The target is the bacterial large ribosomal subunit protein uL24.

Target sequence: MKIKKNDNVLVVKGKDRGKTGRVIAVFPKTSKIIVEGLNIYKKHAKPSPKYPQGGIMDVNMPISSANIQVICPNCSKATRVSFKNSGKDKRRVCRKCGEVIDATV

Starting antibody Fv, with heavy (HC) and light (LC) chains each numbered sequentially: VH: QVQLQQWGAGLLKPSETLSLTCAVYGVSFSKRLWYWIRQPPGKGLEWIGEISGKGRTNYNPSLKSRVTISVDTSKNQFSLKLSSVTAADTAVYYCARDPTYDEKGRLEYDDIWGQGTMVTVSS VL: DIQMTQSPSSLSASVGDRVTITCRASQSIGYDLNWYQQKPGKAPKLLIYAASILASGVPSRFSGSGSGTDFTLTISSLQPEDFATYYCQQDESTPYTFGQGTKLEIK

Predicted structure:
């Protein structure tokens, strides 16, 4: 998956379009990510043993990785990433400046 | 206050080499991409090429054989050389930079352009 | 190279009009489409990036939409300071190419 935990990203589509944040979770099987503070929904929690009073709570919902771009630490631009193989290693490369985003494999 | 200031000779004869310099003020050259863009009189914009803070270049294939972009990090400057000019190279030349984001992912600056240099290639 | 085709090449409109300019890419560029405004004798100024995100300080009467190959710049209520030439530009891959421009004149 092209997006990793702790990347800074720009949202380019959806309700958080134009906002940025840090990736706190990645779900490779569904191609979704959770970005800190973005895609927050109100959820009405029913009373339960875990939440005795119930009520309205904020939930940080996943965002499709297709709707985001990585902010490159080397050129400071929002970009899509590509991969370059180095032997058996696979490194993420910024499509705009050409630099390796990851220092290691 | 980030500024780009550019200079160079504005009148050339055919076959000469165009040479322009762009000075960067108010921001570090590193971790950015720096562009040269030109616009023939009354016509549209053409991206010439780019240079990174580490000196990595990428050029428009249409100009690649004649163009060199270089950087002087000690002076916070980058330059354009375009060899073997013809009348078709008459244009306003701009140095420029795209919007960038800071370490917290916030938009740091809008796009930044130099003032432009009119370069005329006479016959 | 990715070709960017703007339409129309020029138009005249009155203050208060809704103006729409279109841009088509020769292949998919996702959301990597920028719109620039240029006034005579001045460098271009970024209005919209990533197809629909307003640049800092740009009035909300400007909007952008589209993805893939077809993109639109809209000015919802034209103001006197809005007559200029408008360019789209793709930044999906080098060389970054511009549309040929749309000259907007006020009647």
């Amino acid at each position: 998956m092209k997006i990793k935990k702790n990347d800074n990203v720009l949202v380019v589509k959806g309700k958080d379009r134009g906002k940025t944040g840090r990736v706190i979770a990645v779900f490779p099987k569904t191609s979704k990510i959770i970005v800190e503070g973005l895609n927050i929904y109100k959820k009405h929690a029913k009373p339960s043993p875990k939440y005795p009073q119930g009520g309205i709570m904020d939930v940080n919902m996943p965002i499709s990785s297709a709707n985001i771009q990585v902010i490159c630490p080397n050129c400071s631009k929002a970009t899509r990433v590509s991969f370059k193989n180095s032997g058996k290693d696979k490194r993420r490369v910024c499509r705009k400046c050409g630099e390796v985003i990851d220092a290691t494999v | 206050q980030v500024q780009l200031q550019q200079w160079g000779a504005g009148l050339l004869k055919p076959s000469e080499t165009l040479s322009l310099t762009c000075a960067v003020y108010g921001v570090s050259f590193s971790k950015r991409l720096w562009y040269w863009i030109r616009q023939p009189p009354g016509k549209g914009l053409e991206w010439i090429g780019e240079i990174s803070g580490k000196g990595r270049t990428n050029y428009n294939p249409s100009l690649k054989s004649r163009v060199t972009i270089s950087v002087d990090t000690s002076k916070n400057q980058f330059s354009l050389k375009l060899s073997s000019v013809t009348a078709a190279d008459t244009a306003v030349y701009y140095c420029a930079r795209d919007p960038t984001y800071d370490e917290k992912g916030r938009l740091e600056y809008d796009d930044i352009w130099g003032q432009g240099t009119m370069v005329t290639v006479s016959s | 190279d990715i070709q960017m085709t703007q339409s129309p090449s020029s138009l005249s409109a009155s203050v208060g009009d809704r103006v729409t300019i279109t841009c088509r890419a020769s292949q998919s560029i996702g959301y990597d489409l920028n719109w620039y405004q240029q006034k005579p004798g001045k460098a271009p100024k970024l209005l919209i990036y990533a197809a629909s995100i307003l640049a800092s300080g740009v009035p909300s009467r400007f909007s952008g939409s589209g993805s893939g190959t077809d993109f639109t710049l809209t000015i919802s209520s034209l103001q006197p300071e809005d007559f200029a030439t408008y360019y789209c530009q793709q930044d999906e891959s080098t060389p970054y190419t511009f549309g040929q421009g749309t000259k907007l004149e006020i009647k």

Every structure here is a computed model, and every binding outcome is a prediction drawn from such models rather than a measurement.

## Trial 1: HC S52L

HC S52L replaces a CDR-H2 serine that has no stable contact with the target. The replacement is predicted to improve binding and gives the new running best. The leucine rests against target C75 and E99, while elsewhere LC D91 gains a salt bridge to target K77. The larger, nonpolar side chain probably covers surface that serine cannot reach.

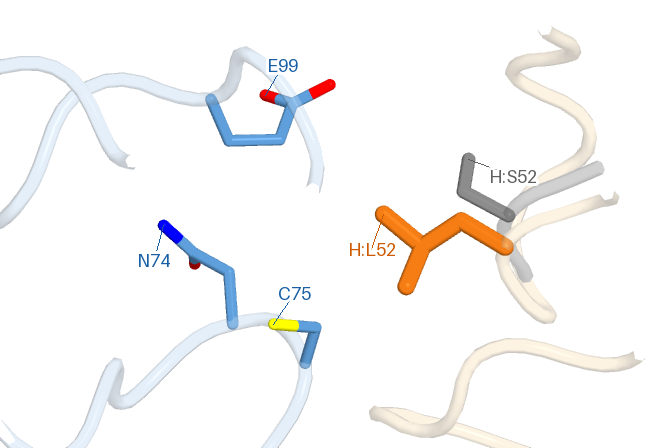
HC S52L beside target N74, C75 and E99, with the old side chain in gray, the new one in orange and target residues in blue. Throughout, dashed lines are the polar contacts of just the one model drawn; the description keeps to bonds found in a majority of the models.

## Trial 2: HC T100R + K104Y and LC Y31L + D32E

In CDR-H3, HC T100 lies against target S76 and HC K104 grazes target N8. In CDR-L1, LC Y31 packs against target V12 and K13, and LC D32 hydrogen-bonds to target Q69 and pairs with target K96. With these replacements, predicted affinity falls sharply, and the running best stands. The model cannot place the complex reliably, so there are no trustworthy new contacts to show which replacement is responsible.

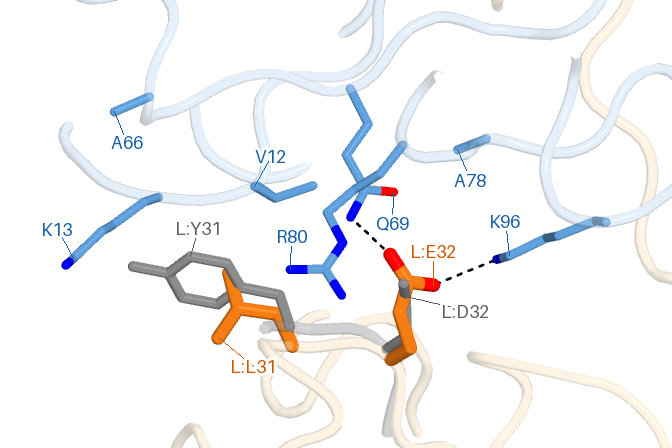
LC Y31L + D32E with target V12, K13, Q69, R80 and K96.

## Trial 3: HC N58W + T100G

HC N58, in CDR-H2, only brushes target K96 and C97, while HC T100 leans on target S76. The pair of replacements is predicted to be harmless but brings no gain, and is not kept. Tryptophan hardly reaches target C97, and glycine retains little contact with target S76. Neither original side chain appears essential, although opposing effects could cancel.

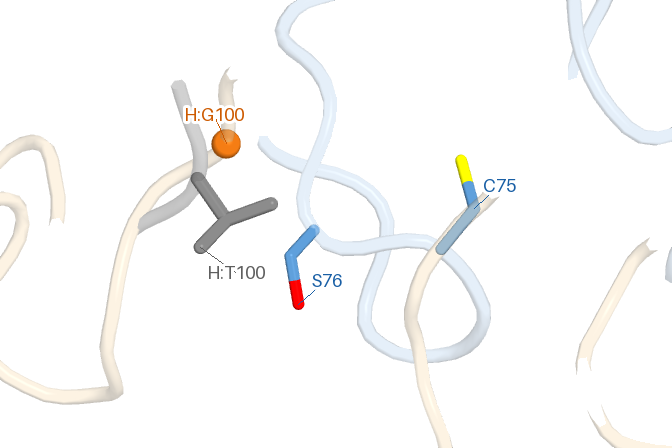
HC T100G next to target C75 and S76.

## Trial 4: HC D98E + G105N

Both positions lie in CDR-H3, where HC D98 forms a salt bridge with target K77 and the HC G105 backbone hydrogen-bonds to target T20. Predicted affinity is essentially unchanged, as is the running best. Glutamate preserves the salt bridge, suggesting that this site accepts either length of acid. Asparagine keeps the backbone bond and adds contacts with target N8 and I71, perhaps offset by the loss of the HC E103 backbone bond to target N8.

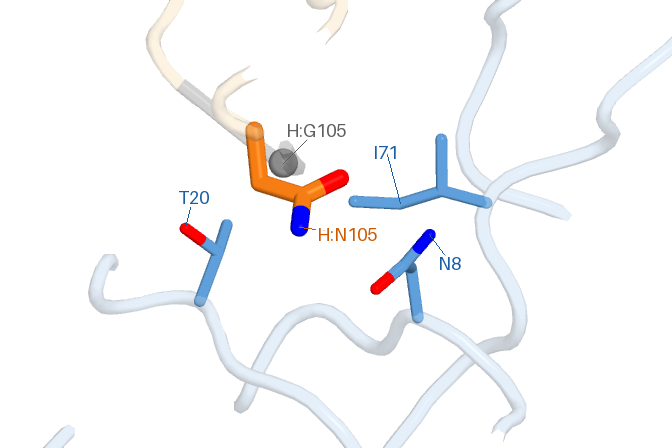
HC G105N among target N8, T20 and I71.

## Trial 5: HC P99A + Y101N + K104G + E108Y

Of these CDR-H3 residues, HC Y101 is the most engaged, covering target L10, T20 and I71 and bonding backbone to backbone with target S76. HC P99 skims target K77, HC K104 skims target N8, and HC E108 makes no lasting contact. By the model, the variant is more likely to bind, and it becomes the running best.

The asparagine keeps target I71 and the backbone pairing but gives up target L10 and T20, and the other new residues make little or no contact. The contacts therefore do not explain the gain. A change in the loop's preferred shape is possible, but no single replacement can be credited.

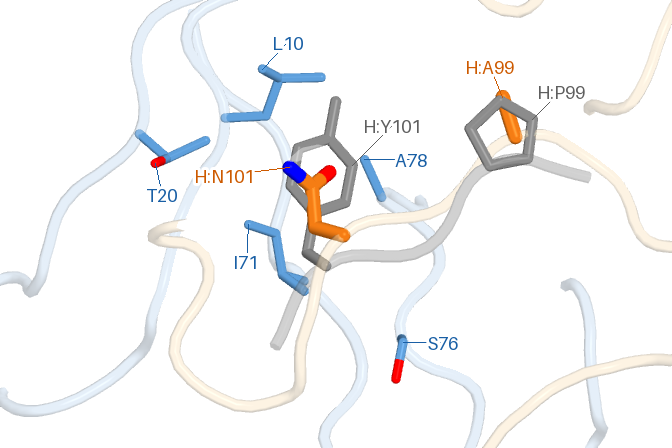
HC P99A + Y101N near target L10, T20, I71 and S76.

## Trial 6: HC E50Q + T100L and LC I29Y + S52D

HC E50 sits at the margin of target K96 and C97, and HC T100 now hydrogen-bonds to the target S76 backbone. LC I29 grazes target R80, while LC S52 packs against and hydrogen-bonds to target R17. The combination is predicted to impair binding and is dropped.

Several new contacts look favorable: the glutamine bonds to the target K96 backbone, the aspartate pairs with target R17, and the leucine takes over target I71 and the S76 backbone pairing from HC N101. The tyrosine stays peripheral. Removing an acid near target K96 may be costly, but the cause is not isolated.

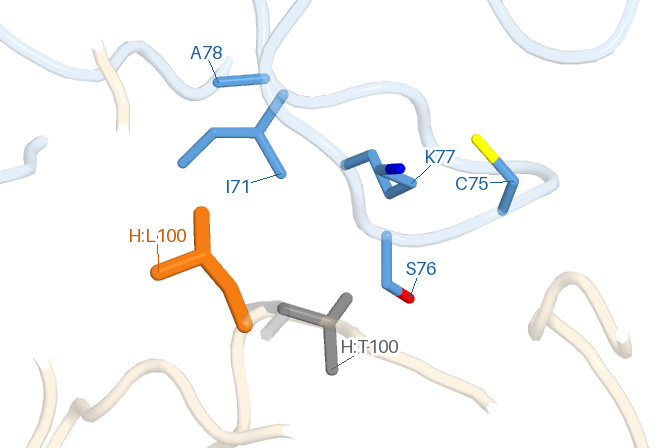
HC T100L with target I71, C75, S76 and K77.

## Trial 7: HC L52M

In the running best, HC L52 nestles against target N74, C75, C97 and E99. Replacing it with methionine brings a predicted loss, so leucine stays. Methionine reaches the same residues, but the backbone bonds from HC N101 to target S76 and from HC E103 to target N8 disappear. Its longer, more flexible side chain may seat the antibody less well, suggesting that shape matters here as well as hydrophobicity.

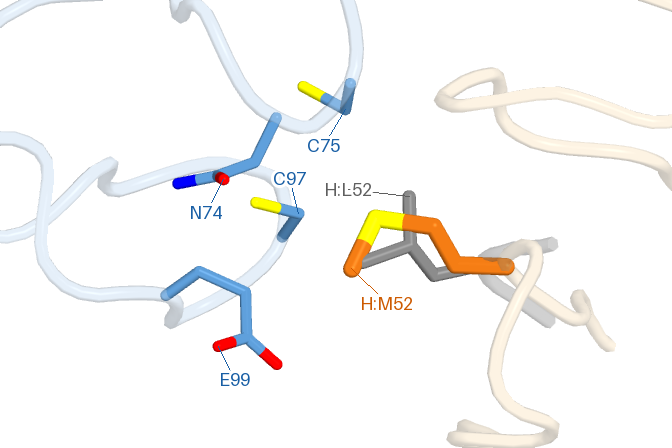
HC L52M against target N74, C75, C97 and E99.

## Trial 8: HC L52I + R106Y

This trial changes the same leucine together with HC R106, a CDR-H3 residue in faint contact with target T20. The variant is much less likely to bind, by the model, and is discarded. Isoleucine retains only target C97, and tyrosine remains marginal to target T20. Branching next to the backbone plausibly keeps isoleucine from spreading across the patch as leucine does, though the tyrosine may share responsibility.

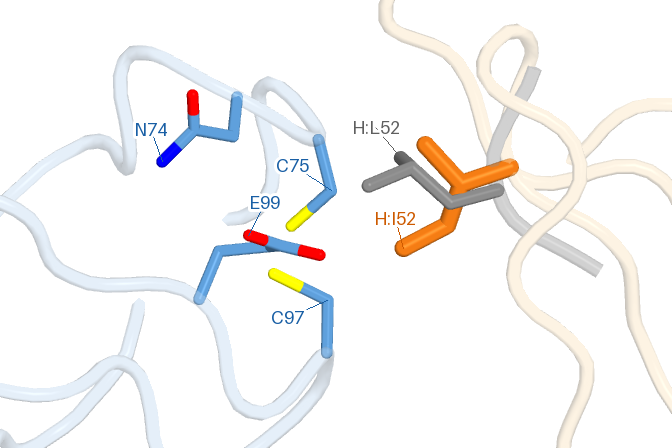
HC L52I beside target N74, C75, C97 and E99.

## Trial 9: LC Y96E

LC Y96, in CDR-L3, hydrogen-bonds to the backbone of target K96. Glutamate here is predicted to be neutral, and the running best keeps its tyrosine. The new acid exchanges that bond for a salt bridge with target K77. Since HC D98 and LC D91 already pair with this lysine, a further acid may add little.

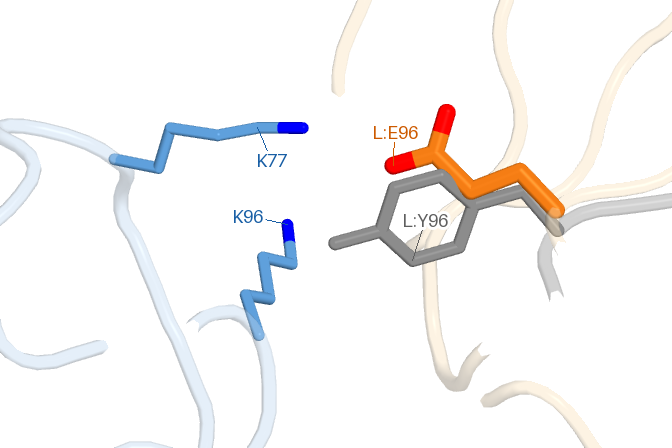
LC Y96E near target K77 and K96.

## Trial 10: LC A50R

LC A50, in CDR-L2, makes only glancing contact with target V12. Arginine is predicted to be very harmful and is not carried forward. It packs against target L10 and hydrogen-bonds to target Q69, but brings a positive charge close to target K96. HC N101 also loses its hold on target I71 and S76. Repulsion and added bulk probably outweigh the new contacts.

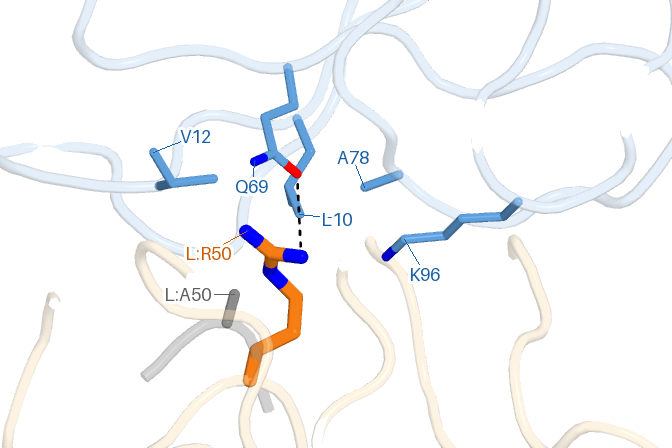
LC A50R among target L10, V12, Q69 and K96.

## Trial 11: HC N58T

HC N58 lies at the fringe of target K96 and C97. With threonine in its place, predicted affinity holds about level, and the running best is retained. Threonine makes no persistent contact. Together with the tryptophan in trial 3, this suggests a tolerant position at the edge of the interface.

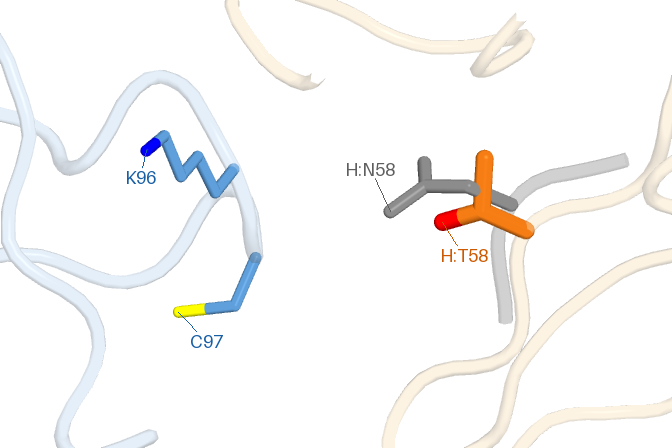
HC N58T near target K96 and C97.

## Trial 12: HC T100F and LC G30T

HC T100 hydrogen-bonds to the target S76 backbone, and LC G30, in CDR-L1, scarcely meets target R80. Predicted affinity rises, and both replacements enter the running best. Phenylalanine covers target L10, T20 and I71 and takes over the backbone pairing with target S76 from HC N101, while the new LC threonine packs against target R80.

An aromatic ring thus returns to the largely nonpolar patch that HC Y101 occupied before trial 5. Burying this patch is a plausible source of the gain, but the threonine's share cannot be separated.

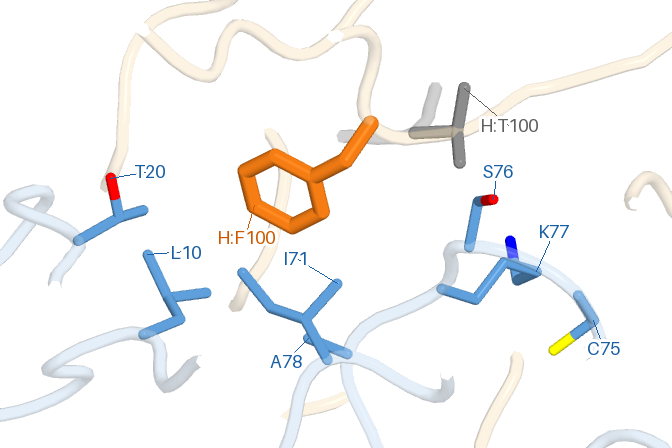
HC T100F with target L10, T20, I71 and S76.

## Trial 13: HC R56H

HC R56, in CDR-H2, forms a salt bridge with target E99. The design is less likely to bind with histidine, by the model, so arginine remains. Histidine packs against target E99 and hydrogen-bonds to the target C97 backbone, but the salt bridge is gone. A shorter, mostly uncharged side chain appears to be a poorer partner for this acid.

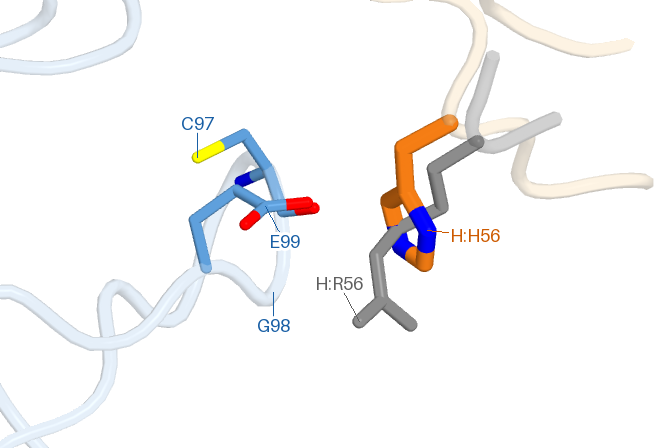
HC R56H beside target C97, G98 and E99.

## Trial 14: LC E92G

LC E92, in CDR-L3, makes salt bridges with target R80 and R95. Its replacement by glycine produces a large predicted loss and is not adopted. Glycine hardly contacts either arginine, and the hydrogen bond from HC Y35 to target K77 also disappears. The likely cost is leaving neighboring positive charges without their acidic partner, although glycine may loosen the loop too.

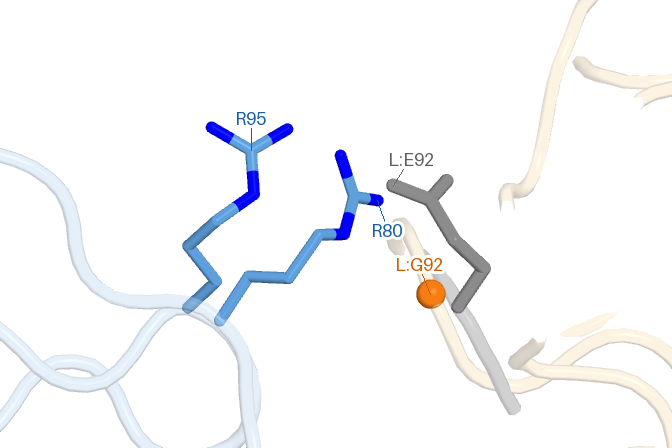
LC E92G with target R80 and R95.

## Trial 15: HC D98G and LC D32N + Y49W + Y96N

HC D98 pairs with target K77, and LC D32 engages target Q69 and K96. The framework residue LC Y49 brushes target L10 and G18, and LC Y96 now only grazes target K96. These replacements are predicted to impair binding severely, leaving the running best in place.

The salt bridges give way to hydrogen bonds, from the HC G98 backbone to target K77 and from LC N32 to target K96. Tryptophan packs against target L10, and LC N96 has no stable contact. Lost charge pairing is the likeliest explanation, though no replacement is tested alone.

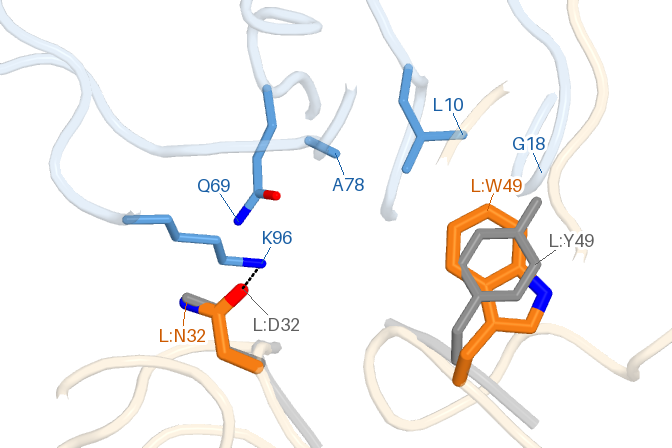
LC D32N + Y49W near target L10, G18, Q69 and K96.

## Trial 16: HC R56G and LC D91G

HC R56 pairs with target E99, and LC D91, in CDR-L3, bridges target K77 and K96. Predicted affinity falls steeply, and neither replacement is kept. HC G56 loses steady contact with the target, and LC G91 only skims target K96. Trial 13 suggests that removing the arginine is costly by itself, and removing the aspartate probably adds to the loss.

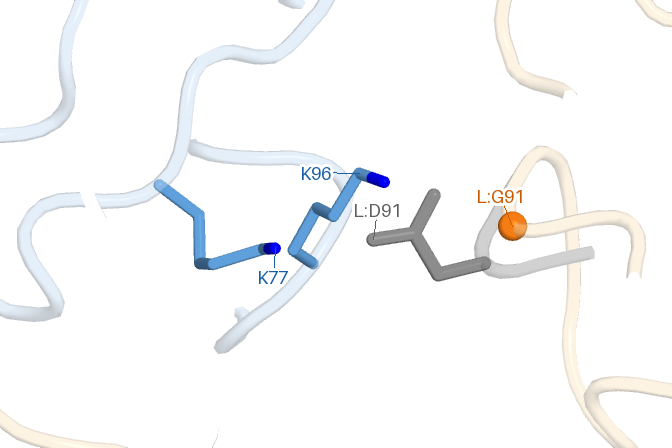
LC D91G beside target K77 and K96.

## The final design

The overall best is the design from trial 12, carrying HC S52L + P99A + T100F + Y101N + K104G + E108Y and LC G30T. It shows a large predicted gain over the start, and its interface is modeled with confidence.

Final sequence: VH: QVQLQQWGAGLLKPSETLSLTCAVYGVSFSKRLWYWIRQPPGKGLEWIGEILGKGRTNYNPSLKSRVTISVDTSKNQFSLKLSSVTAADTAVYYCARDAFNDEGGRLYYDDIWGQGTMVTVSS VL: DIQMTQSPSSLSASVGDRVTITCRASQSITYDLNWYQQKPGKAPKLLIYAASILASGVPSRFSGSGSGTDFTLTISSLQPEDFATYYCQQDESTPYTFGQGTKLEIK

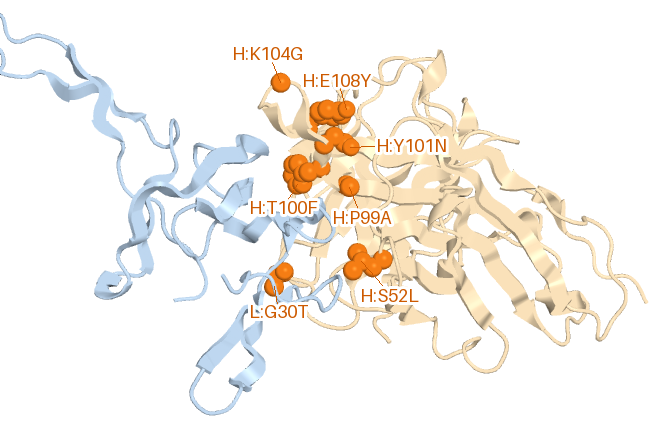
The whole final complex, with the target in pale blue, the binder in pale orange and side chains that differ from the start as orange spheres.

The predictions favor a binder that matches this target's charges. They call for acids at LC 92 facing target R80 and R95, and at HC 98, LC 91 and LC 32 around target K77 and K96, although only LC E92 is tested alone. Opposite target E99, they prefer arginine at HC 56.

They also favor closely fitted nonpolar side chains: leucine at HC 52 against target C75 and C97, and probably an aromatic ring at HC 100 over target L10, T20 and I71, with its backbone paired to target S76. LC Y31, S52 and I53 cover target V12, K13, R17 and G18, but their individual importance is unresolved. HC 58 and LC 96 appear tolerant.

The changes to avoid, by the model, are removing the paired charges, placing a bulky positive residue at LC 50 near target K96, and exchanging the HC 52 leucine for methionine or, less certainly, isoleucine.